A surface that mixes exposed hydrophobic side chains with charged ones poses a double problem: a binder must cover the nonpolar patches while compensating every polar group it takes away from water. The surface here belongs to a GIY-YIG nuclease family protein from Fusobacteriaceae, possibly a single domain of it, and the binder is an antibody Fv. All structures and binding effects described are predicted by computation, and none has been measured.

The target sequence is: MESNLWYVYMLRCEDNSIYTGIAKNYEKRFKEHLDGVGAKYTKSRKPVKIEKIFQCFTRSEASKLEYKIKKLTKIKKEKLIFE

The starting Fv, which is the first baseline, is: VH: QVQLQQSDAELVKPGASVKISCKASGYTFTSYFMHWAKQKPEQGLEWIGYIVPKSGKTKYNEKFKGKATLTADKSSSTAYMQLNSLTSEDSAVYFCKRENGPHWGQGTTLTVSS VL: DIQMTQSPASLSVSVGETVTITCRASENILDVLAWYQQKQGKSPQLLVYAADSLADGVPSRFSGSGSGTQYSLKINSLQSEDFGSYYCQHSLFIPYTFGGGTRLEIK

Here is the predicted structure of the unmutated complex.
Amino acid sequence: MESNLWYVYMLRCEDNSIYTGIAKNYEKRFKEHLDGVGAKYTKSRKPVKIEKIFQCFTRSEASKLEYKIKKLTKIKKEKLIFE
Amino acid sequence: QVQLQQSDAELVKPGASVKISCKASGYTFTSYFMHWAKQKPEQGLEWIGYIVPKSGKTKYNEKFKGKATLTADKSSSTAYMQLNSLTSEDSAVYFCKRENGPHWGQGTTLTVSS
Amino acid sequence: DIQMTQSPASLSVSVGETVTITCRASENILDVLAWYQQKQGKSPQLLVYAADSLADGVPSRFSGSGSGTQYSLKINSLQSEDFGSYYCQHSLFIPYTFGGGTRLEIK
Repeated sequence: MESNLWYVYMLRCEDNSIYTGIAKNYEKRFKEHLDGVGAKYTKSRKPVKIEKIFQCFTRSEASKLEYKIKKLTKIKKEKLIFE
Repeated sequence: QVQLQQSDAELVKPGASVKISCKASGYTFTSYFMHWAKQKPEQGLEWIGYIVPKSGKTKYNEKFKGKATLTADKSSSTAYMQLNSLTSEDSAVYFCKRENGPHWGQGTTLTVSS
Repeated sequence: DIQMTQSPASLSVSVGETVTITCRASENILDVLAWYQQKQGKSPQLLVYAADSLADGVPSRFSGSGSGTQYSLKINSLQSEDFGSYYCQHSLFIPYTFGGGTRLEIK
């Protein structure tokens, strides 16, 4: 009934940087980032929009993917975001 | 029981359009992306694109832009794929597939005969 | 586009044997790779996701492995119901390409 998916999400920040995180409810998590209670990175770099999400089966899958995405260059992260 | 029920096989003439449906049940339709794939006889699978049913946003394999149009009707929990300007190259089995799970539709065979 | 090179294209083997199917990506796909089984006339069925995670209900004789650009599906002690076609697919960068497939036939 209720979704048990985990998401990896990528946010565009006001300084044009990209923040990557995980959540079960990425919309709620995005609002937390906007309100300055999300993460240290996004407190100093206000998020503008959600650029990309990946739907994952489990938290473990999402955490592993998050880690790998965080290690990508900016250019590769931009390629993931392109629509 | 998650189920994706696709519309029946189609026999159409070149130049026509067809709209294939994929009715979802057993889960919250708007929570999962819906993908589409093409499989020609004796050939492999090609990814066509996906739709985000909640927002209607779509992403396409560039090869299928202009050929395929993906839509979703939240009220009927149904995803659709329209194929335009049909040629014999479009003859194939088309599948819908829900993101994150083993769930595929049963396939819809499209035959474009001259 | 990421090219997915799957090998072998076909295999003829006996029940009880162990088989390995490989899939090579033209660039790092961060383990965002699935394996599917497809029986003749049926839709594909998920076997493995995230390169090495077994989908629910899939027998433990199936296993996925690999990382980066090199991935494998292994079937231990092949059973008669395992014959059919197998495909890998990455879903990291659009388009989400499939491997060319492997037809597994009884010898």

Numbering runs sequentially along each chain. Antibody residues are labelled heavy or light, and all others belong to the target. The heavy chain lies over the strand carrying Ile53 and Gln55, while the light chain reaches the helical residues Glu61, Leu65, Lys68, Lys79 and Leu80.

Light Y49N is predicted to weaken binding. The framework tyrosine rests against Phe57 and Glu61. Asparagine still meets Phe57 and hydrogen-bonds to Glu61, but the pose shifts, and the backbones of heavy Ser31 and heavy Phe33 lose their hydrogen bonds to Gln55. The local polar gain apparently fails to repay that loss.

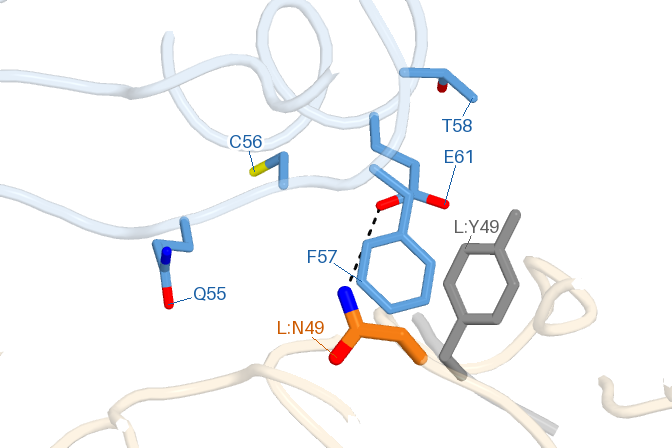
Light Y49N near Phe57 and Glu61, with the old side chain gray, the new one orange and the target's residues blue. Here and below, any dashes link polar atoms that lie close in one sampled model; a bond that most other predictions lack is treated as absent in the text.

Heavy Y32G scores far below the baseline. The tyrosine in CDR-H1 covers Leu5, and without it no reliable complex is modelled. Glycine removes that cover and may also loosen the loop.

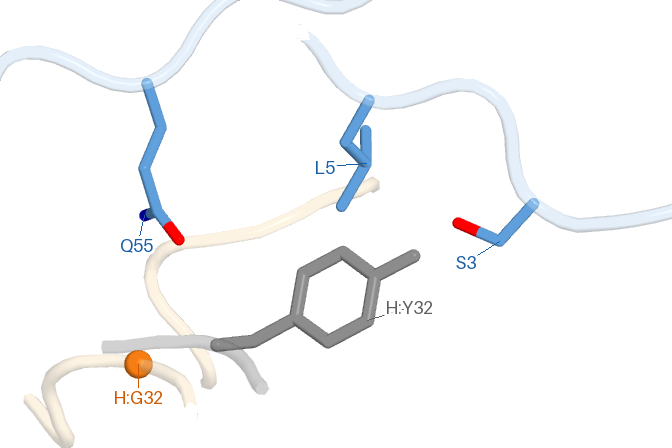
Heavy Y32G beside Ser3, Leu5 and Gln55.

Light F93Y is predicted to be neutral. Either ring lies against Lys79 and Leu80 from CDR-L3, and the added hydroxyl finds no evident partner.

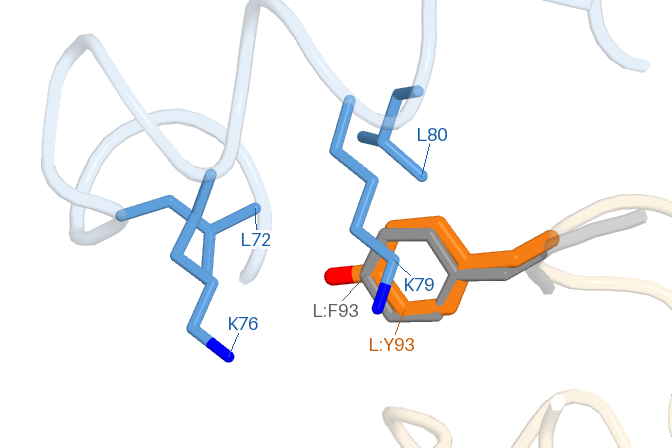
Light F93Y with Leu72, Lys76, Lys79 and Leu80.

Light L30W gives a much poorer predicted binder. The CDR-L1 leucine fits against Lys68 and Leu72, whereas the mutant has no dependable placement. A rigid indole is probably too bulky for this spot.

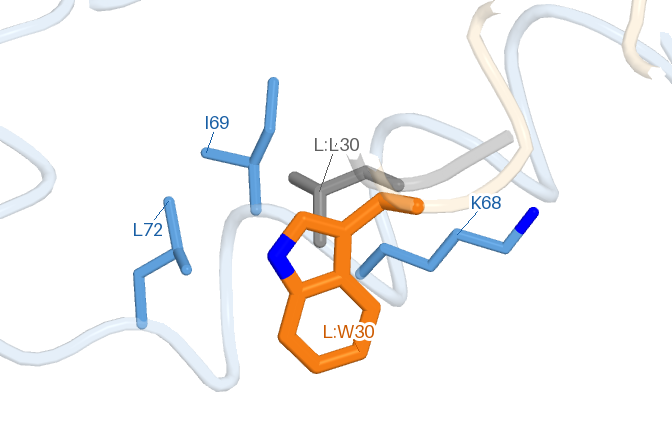
Light L30W, laid onto the baseline pose, near Lys68, Ile69 and Leu72.

Heavy F33G/N100S with light L92R/Y96L is predicted to be strongly deleterious. In the baseline, heavy Phe33 covers Ile53 and Gln55, heavy Asn100 bonds to the Gln55 backbone, light Leu92 meets Phe54 and Leu80, and light Tyr96 grazes Lys52. The mutant's pose is unresolved, and this result cannot apportion blame.

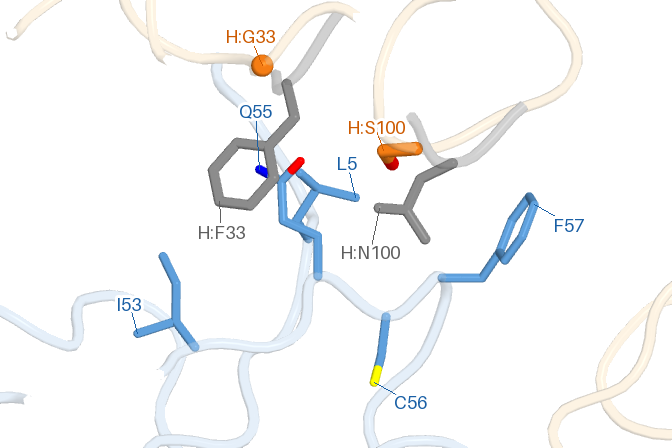
Heavy N100S and F33G, laid onto the baseline pose, with Leu5, Ile53, Gln55, Cys56 and Phe57.

Heavy F33D is predicted to be very harmful, and yields no trustworthy complex. It puts a short carboxylate where a ring covered Ile53 and Gln55, and charge is costly to bury beside a hydrocarbon.

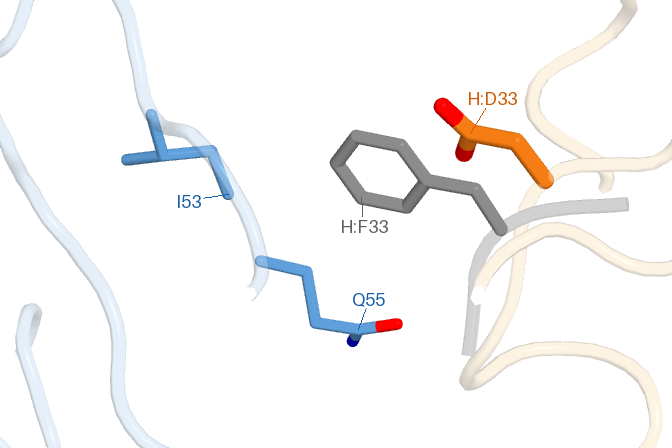
Heavy F33D facing Ile53 and Gln55.

Heavy F33N also scores far below the baseline, again without a settled pose. Since the neutral amide fares badly too, the missing nonpolar surface is a likelier explanation than charge alone.

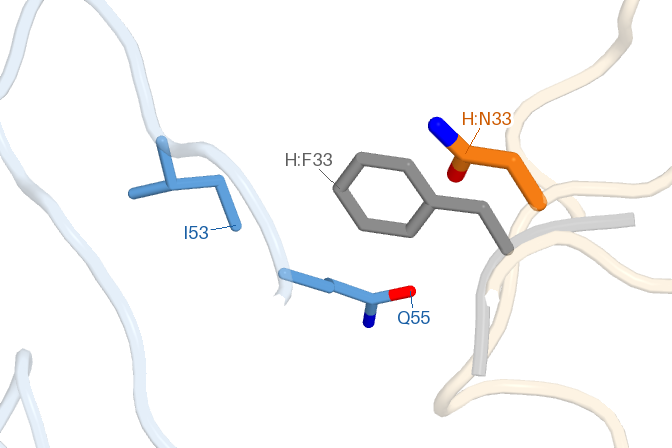
Heavy F33N next to Ile53 and Gln55.

Heavy S31R is predicted to strengthen binding and becomes the baseline. Serine bonds through its backbone to Tyr7 and Gln55. Arginine keeps the Gln55 bond, extends along Glu2 and Leu5, and hydrogen-bonds to the Glu2 backbone. Heavy Thr28 and heavy Tyr32 now engage Glu2 as well, so the long cationic side chain seems to recruit the target's N-terminus.

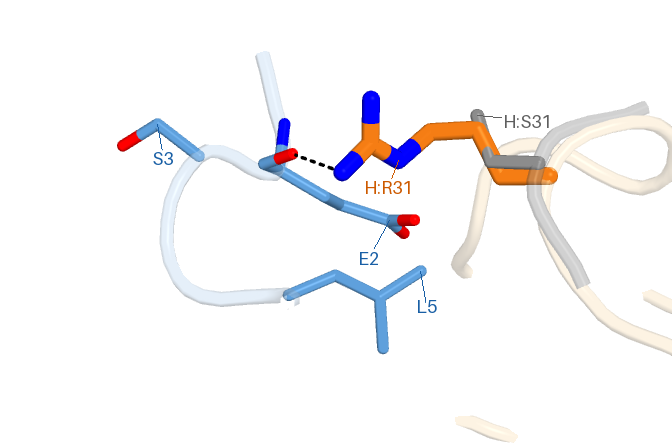
Heavy S31R with Glu2, Ser3 and Leu5.

Heavy F33Y/G101S with light L30F/I94L is predicted to weaken binding sharply. Heavy Gly101 only brushes Phe57 and light Ile94 has no lasting partner, but the other mutations enlarge side chains already set against Ile53 and Leu72. Crowding is plausible, though no credible complex emerges to show it.

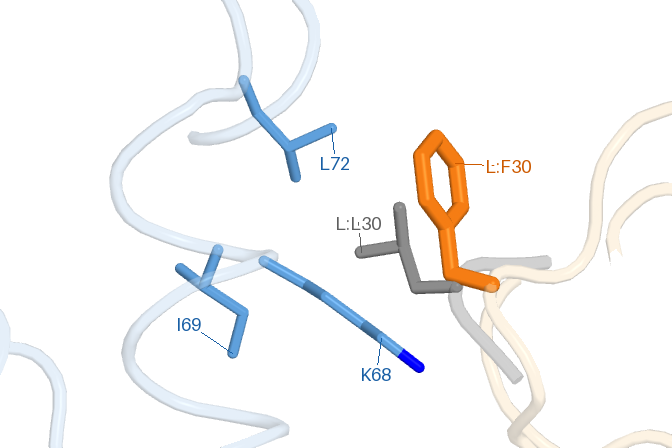
Light L30F beside Lys68, Ile69 and Leu72.

Heavy N100K scores level with the baseline, which retains asparagine. Both CDR-H3 residues touch Leu5, Gln55, Cys56 and Phe57. Lysine trades the hydrogen bond to the Gln55 backbone for a salt bridge with Glu61, apparently an even exchange.

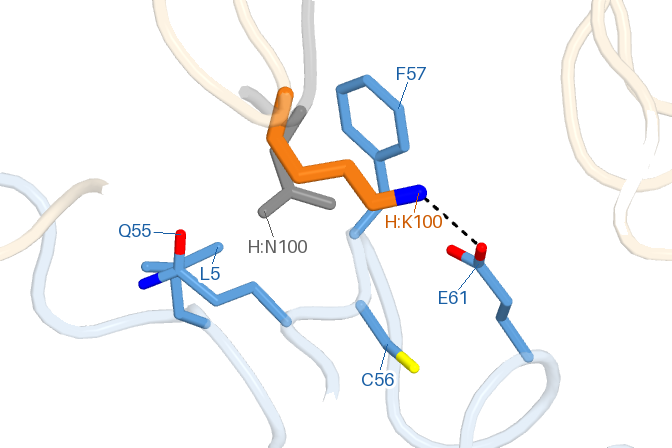
Heavy N100K among Leu5, Gln55, Cys56, Phe57 and Glu61.

Light F93M makes a better predicted binder and is carried forward. Methionine keeps the contact with Lys79 but loses Leu80, and heavy Tyr32 lets go of Glu2. Meanwhile the backbone of light Leu92 gains a hydrogen bond to Lys52. A flexible side chain may let the loop settle in a way that neither ring allows.

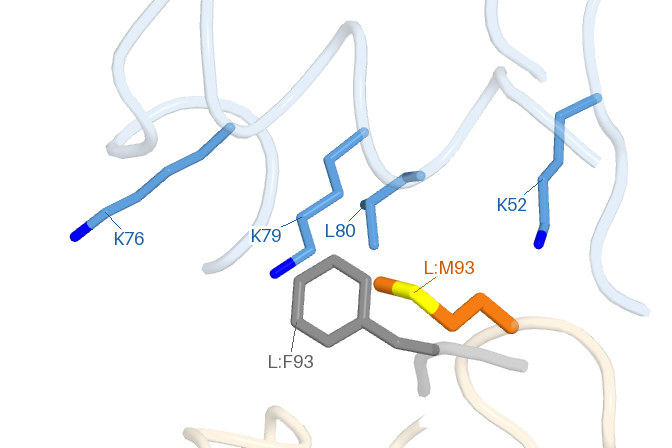
Light F93M with Lys52, Lys76, Lys79 and Leu80.

Heavy R31L/K54A with light L30I/M93F is predicted to be strongly deleterious. Heavy Leu31 preserves the contacts with Ser3 and Gln55, but heavy Ala54 forfeits a salt bridge to Glu27, and light Ile30 keeps Lys68 while losing Leu65 and Leu72. Light Phe93 regains Leu80, yet light Leu92 parts from Lys52 and Phe54. Any of these losses could contribute.

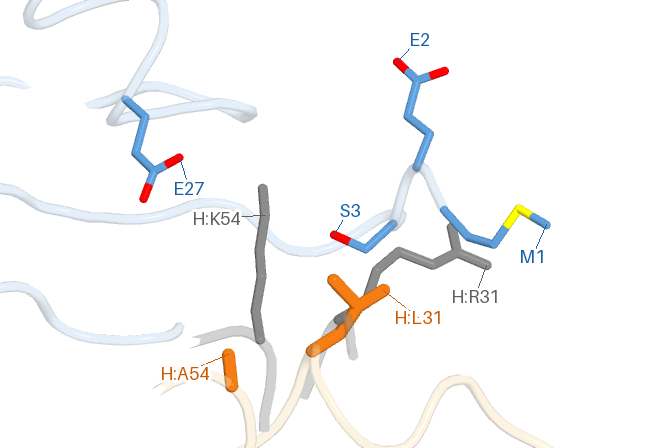
Heavy R31L and K54A near Met1, Glu2, Ser3 and Glu27.

Heavy G101S alone is predicted to be harmless but no improvement, and is not kept. Serine, like glycine, merely skims Phe57. It was therefore probably not the main problem in the earlier combination.

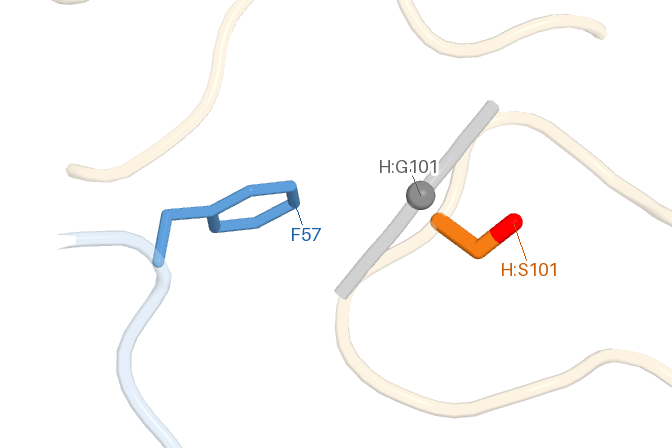
Heavy G101S beside Phe57.

Light E27K scores far below the baseline. The CDR-L1 glutamate pairs with Lys79, while lysine finds no stable partner. Reversing the charge removes a salt bridge and presumably adds repulsion from this lysine-rich region.

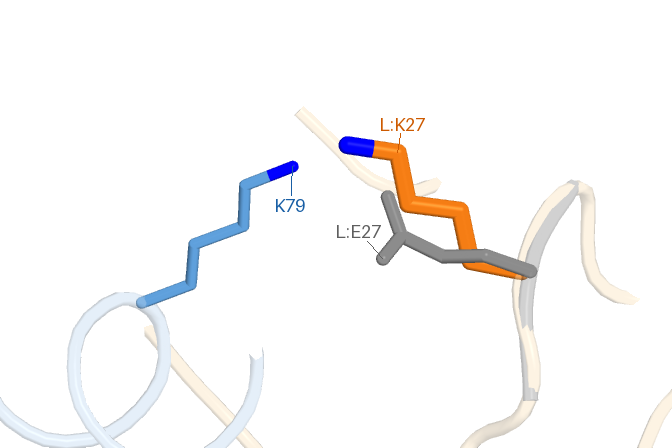
Light E27K opposite Lys79.

Heavy K59N with light Y49I/L92W/I94R gives a much poorer predicted binder, with no convincing pose. Heavy Lys59 and light Ile94 had flanked Glu83, light Tyr49 had covered Phe57 and Glu61, and light Leu92 had met Phe54 and Leu80. With so much altered at once, no single cause can be assigned.

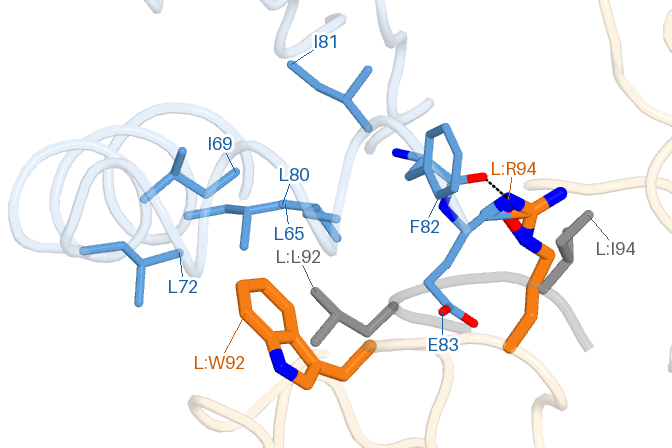
Light L92W and I94R with Leu65, Ile69, Leu72, Leu80 and Glu83.

Heavy Y50G/G101E with light S91Q/Y96K is predicted to be beneficial and becomes the baseline. Light Gln91 just skirts Phe54, as serine did, and the other new residues make no sustained target contact. Heavy Asn100 gains a hydrogen bond to the Cys56 backbone while easing off Leu5 and its packing against Gln55. The effect may be indirect, but the contacts do not explain it or single out a mutation.

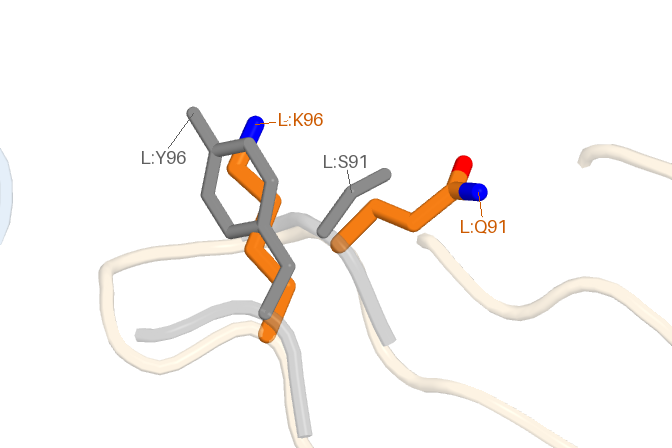
Light S91Q and Y96K, with no target residue close enough to be drawn.

Heavy T28Q leaves predicted binding essentially unchanged, so threonine stays. Threonine hydrogen-bonds to Glu2 through both backbone and side chain, whereas glutamine hardly reaches it. These peripheral bonds seem to be worth little, perhaps because water competes for them.

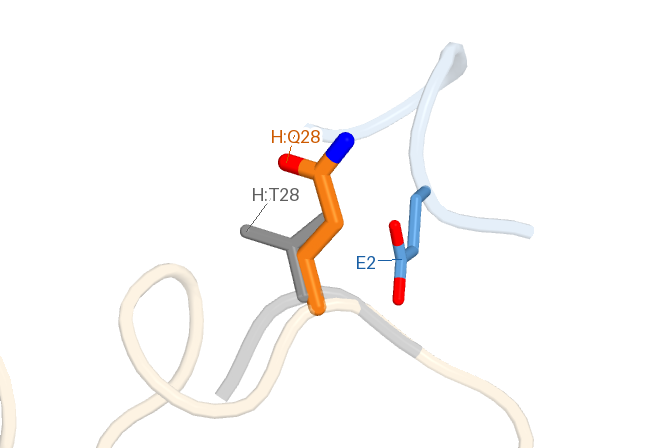
Heavy T28Q near Glu2.

Heavy F33G on its own is predicted to be very harmful. The contacts with Ile53 and Gln55 vanish, including the backbone hydrogen bond. Heavy Arg31 also loses Leu5 and its salt bridge to Glu2, heavy Asn100 loses its Cys56 bond, and heavy Lys59 comes close to the like-charged Lys52. The ring appears to position much of the heavy chain.

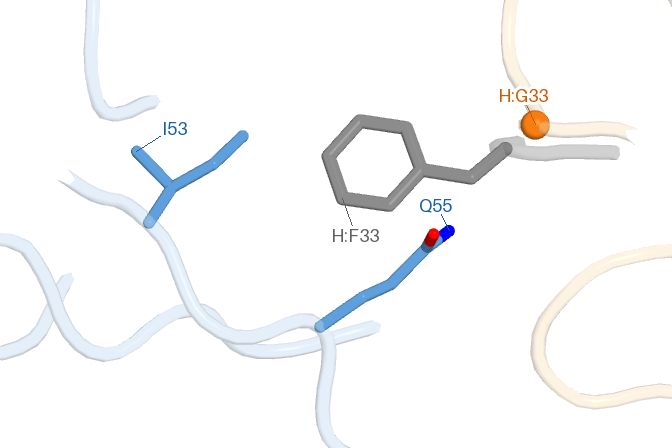
Heavy F33G facing Ile53 and Gln55.

The best design carries heavy S31R/Y50G/G101E and light S91Q/F93M/Y96K. It scores far above the starting Fv, and its interface is modelled with confidence.

Its sequence is: VH: QVQLQQSDAELVKPGASVKISCKASGYTFTRYFMHWAKQKPEQGLEWIGGIVPKSGKTKYNEKFKGKATLTADKSSSTAYMQLNSLTSEDSAVYFCKRENEPHWGQGTTLTVSS VL: DIQMTQSPASLSVSVGETVTITCRASENILDVLAWYQQKQGKSPQLLVYAADSLADGVPSRFSGSGSGTQYSLKINSLQSEDFGSYYCQHQLMIPKTFGGGTRLEIK

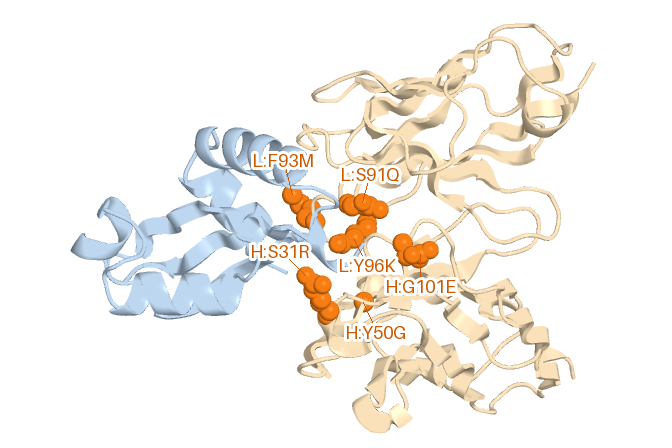
The final complex, with the target pale blue, the binder pale orange and side chains that differ from the start as orange spheres.

The predictions favor a heavy chain that covers the target's strand and hydrogen-bonds along it: phenylalanine at heavy 33 over Ile53 and Gln55, tyrosine at heavy 32 over Leu5, and arginine at heavy 31 reaching toward Glu2. Heavy 100 accepts asparagine or lysine. On the light chain they favor tyrosine at 49 against Phe57, leucine at 30 against Lys68 and Leu72, methionine over an aromatic ring at 93, and glutamate at 27 opposite Lys79. The best design also retains light Leu92 against Phe54 and Leu80, and salt bridges from light Asp31 to Lys68, heavy Lys54 to Glu27 and heavy Lys59 to Glu83, though none was tested alone. The mutations at heavy 50 and 101 and light 91 and 96 are supported only as a group. The predictions argue against small residues in place of the CDR-H1 rings, asparagine at light 49, tryptophan at light 30, and positive charge at light 27.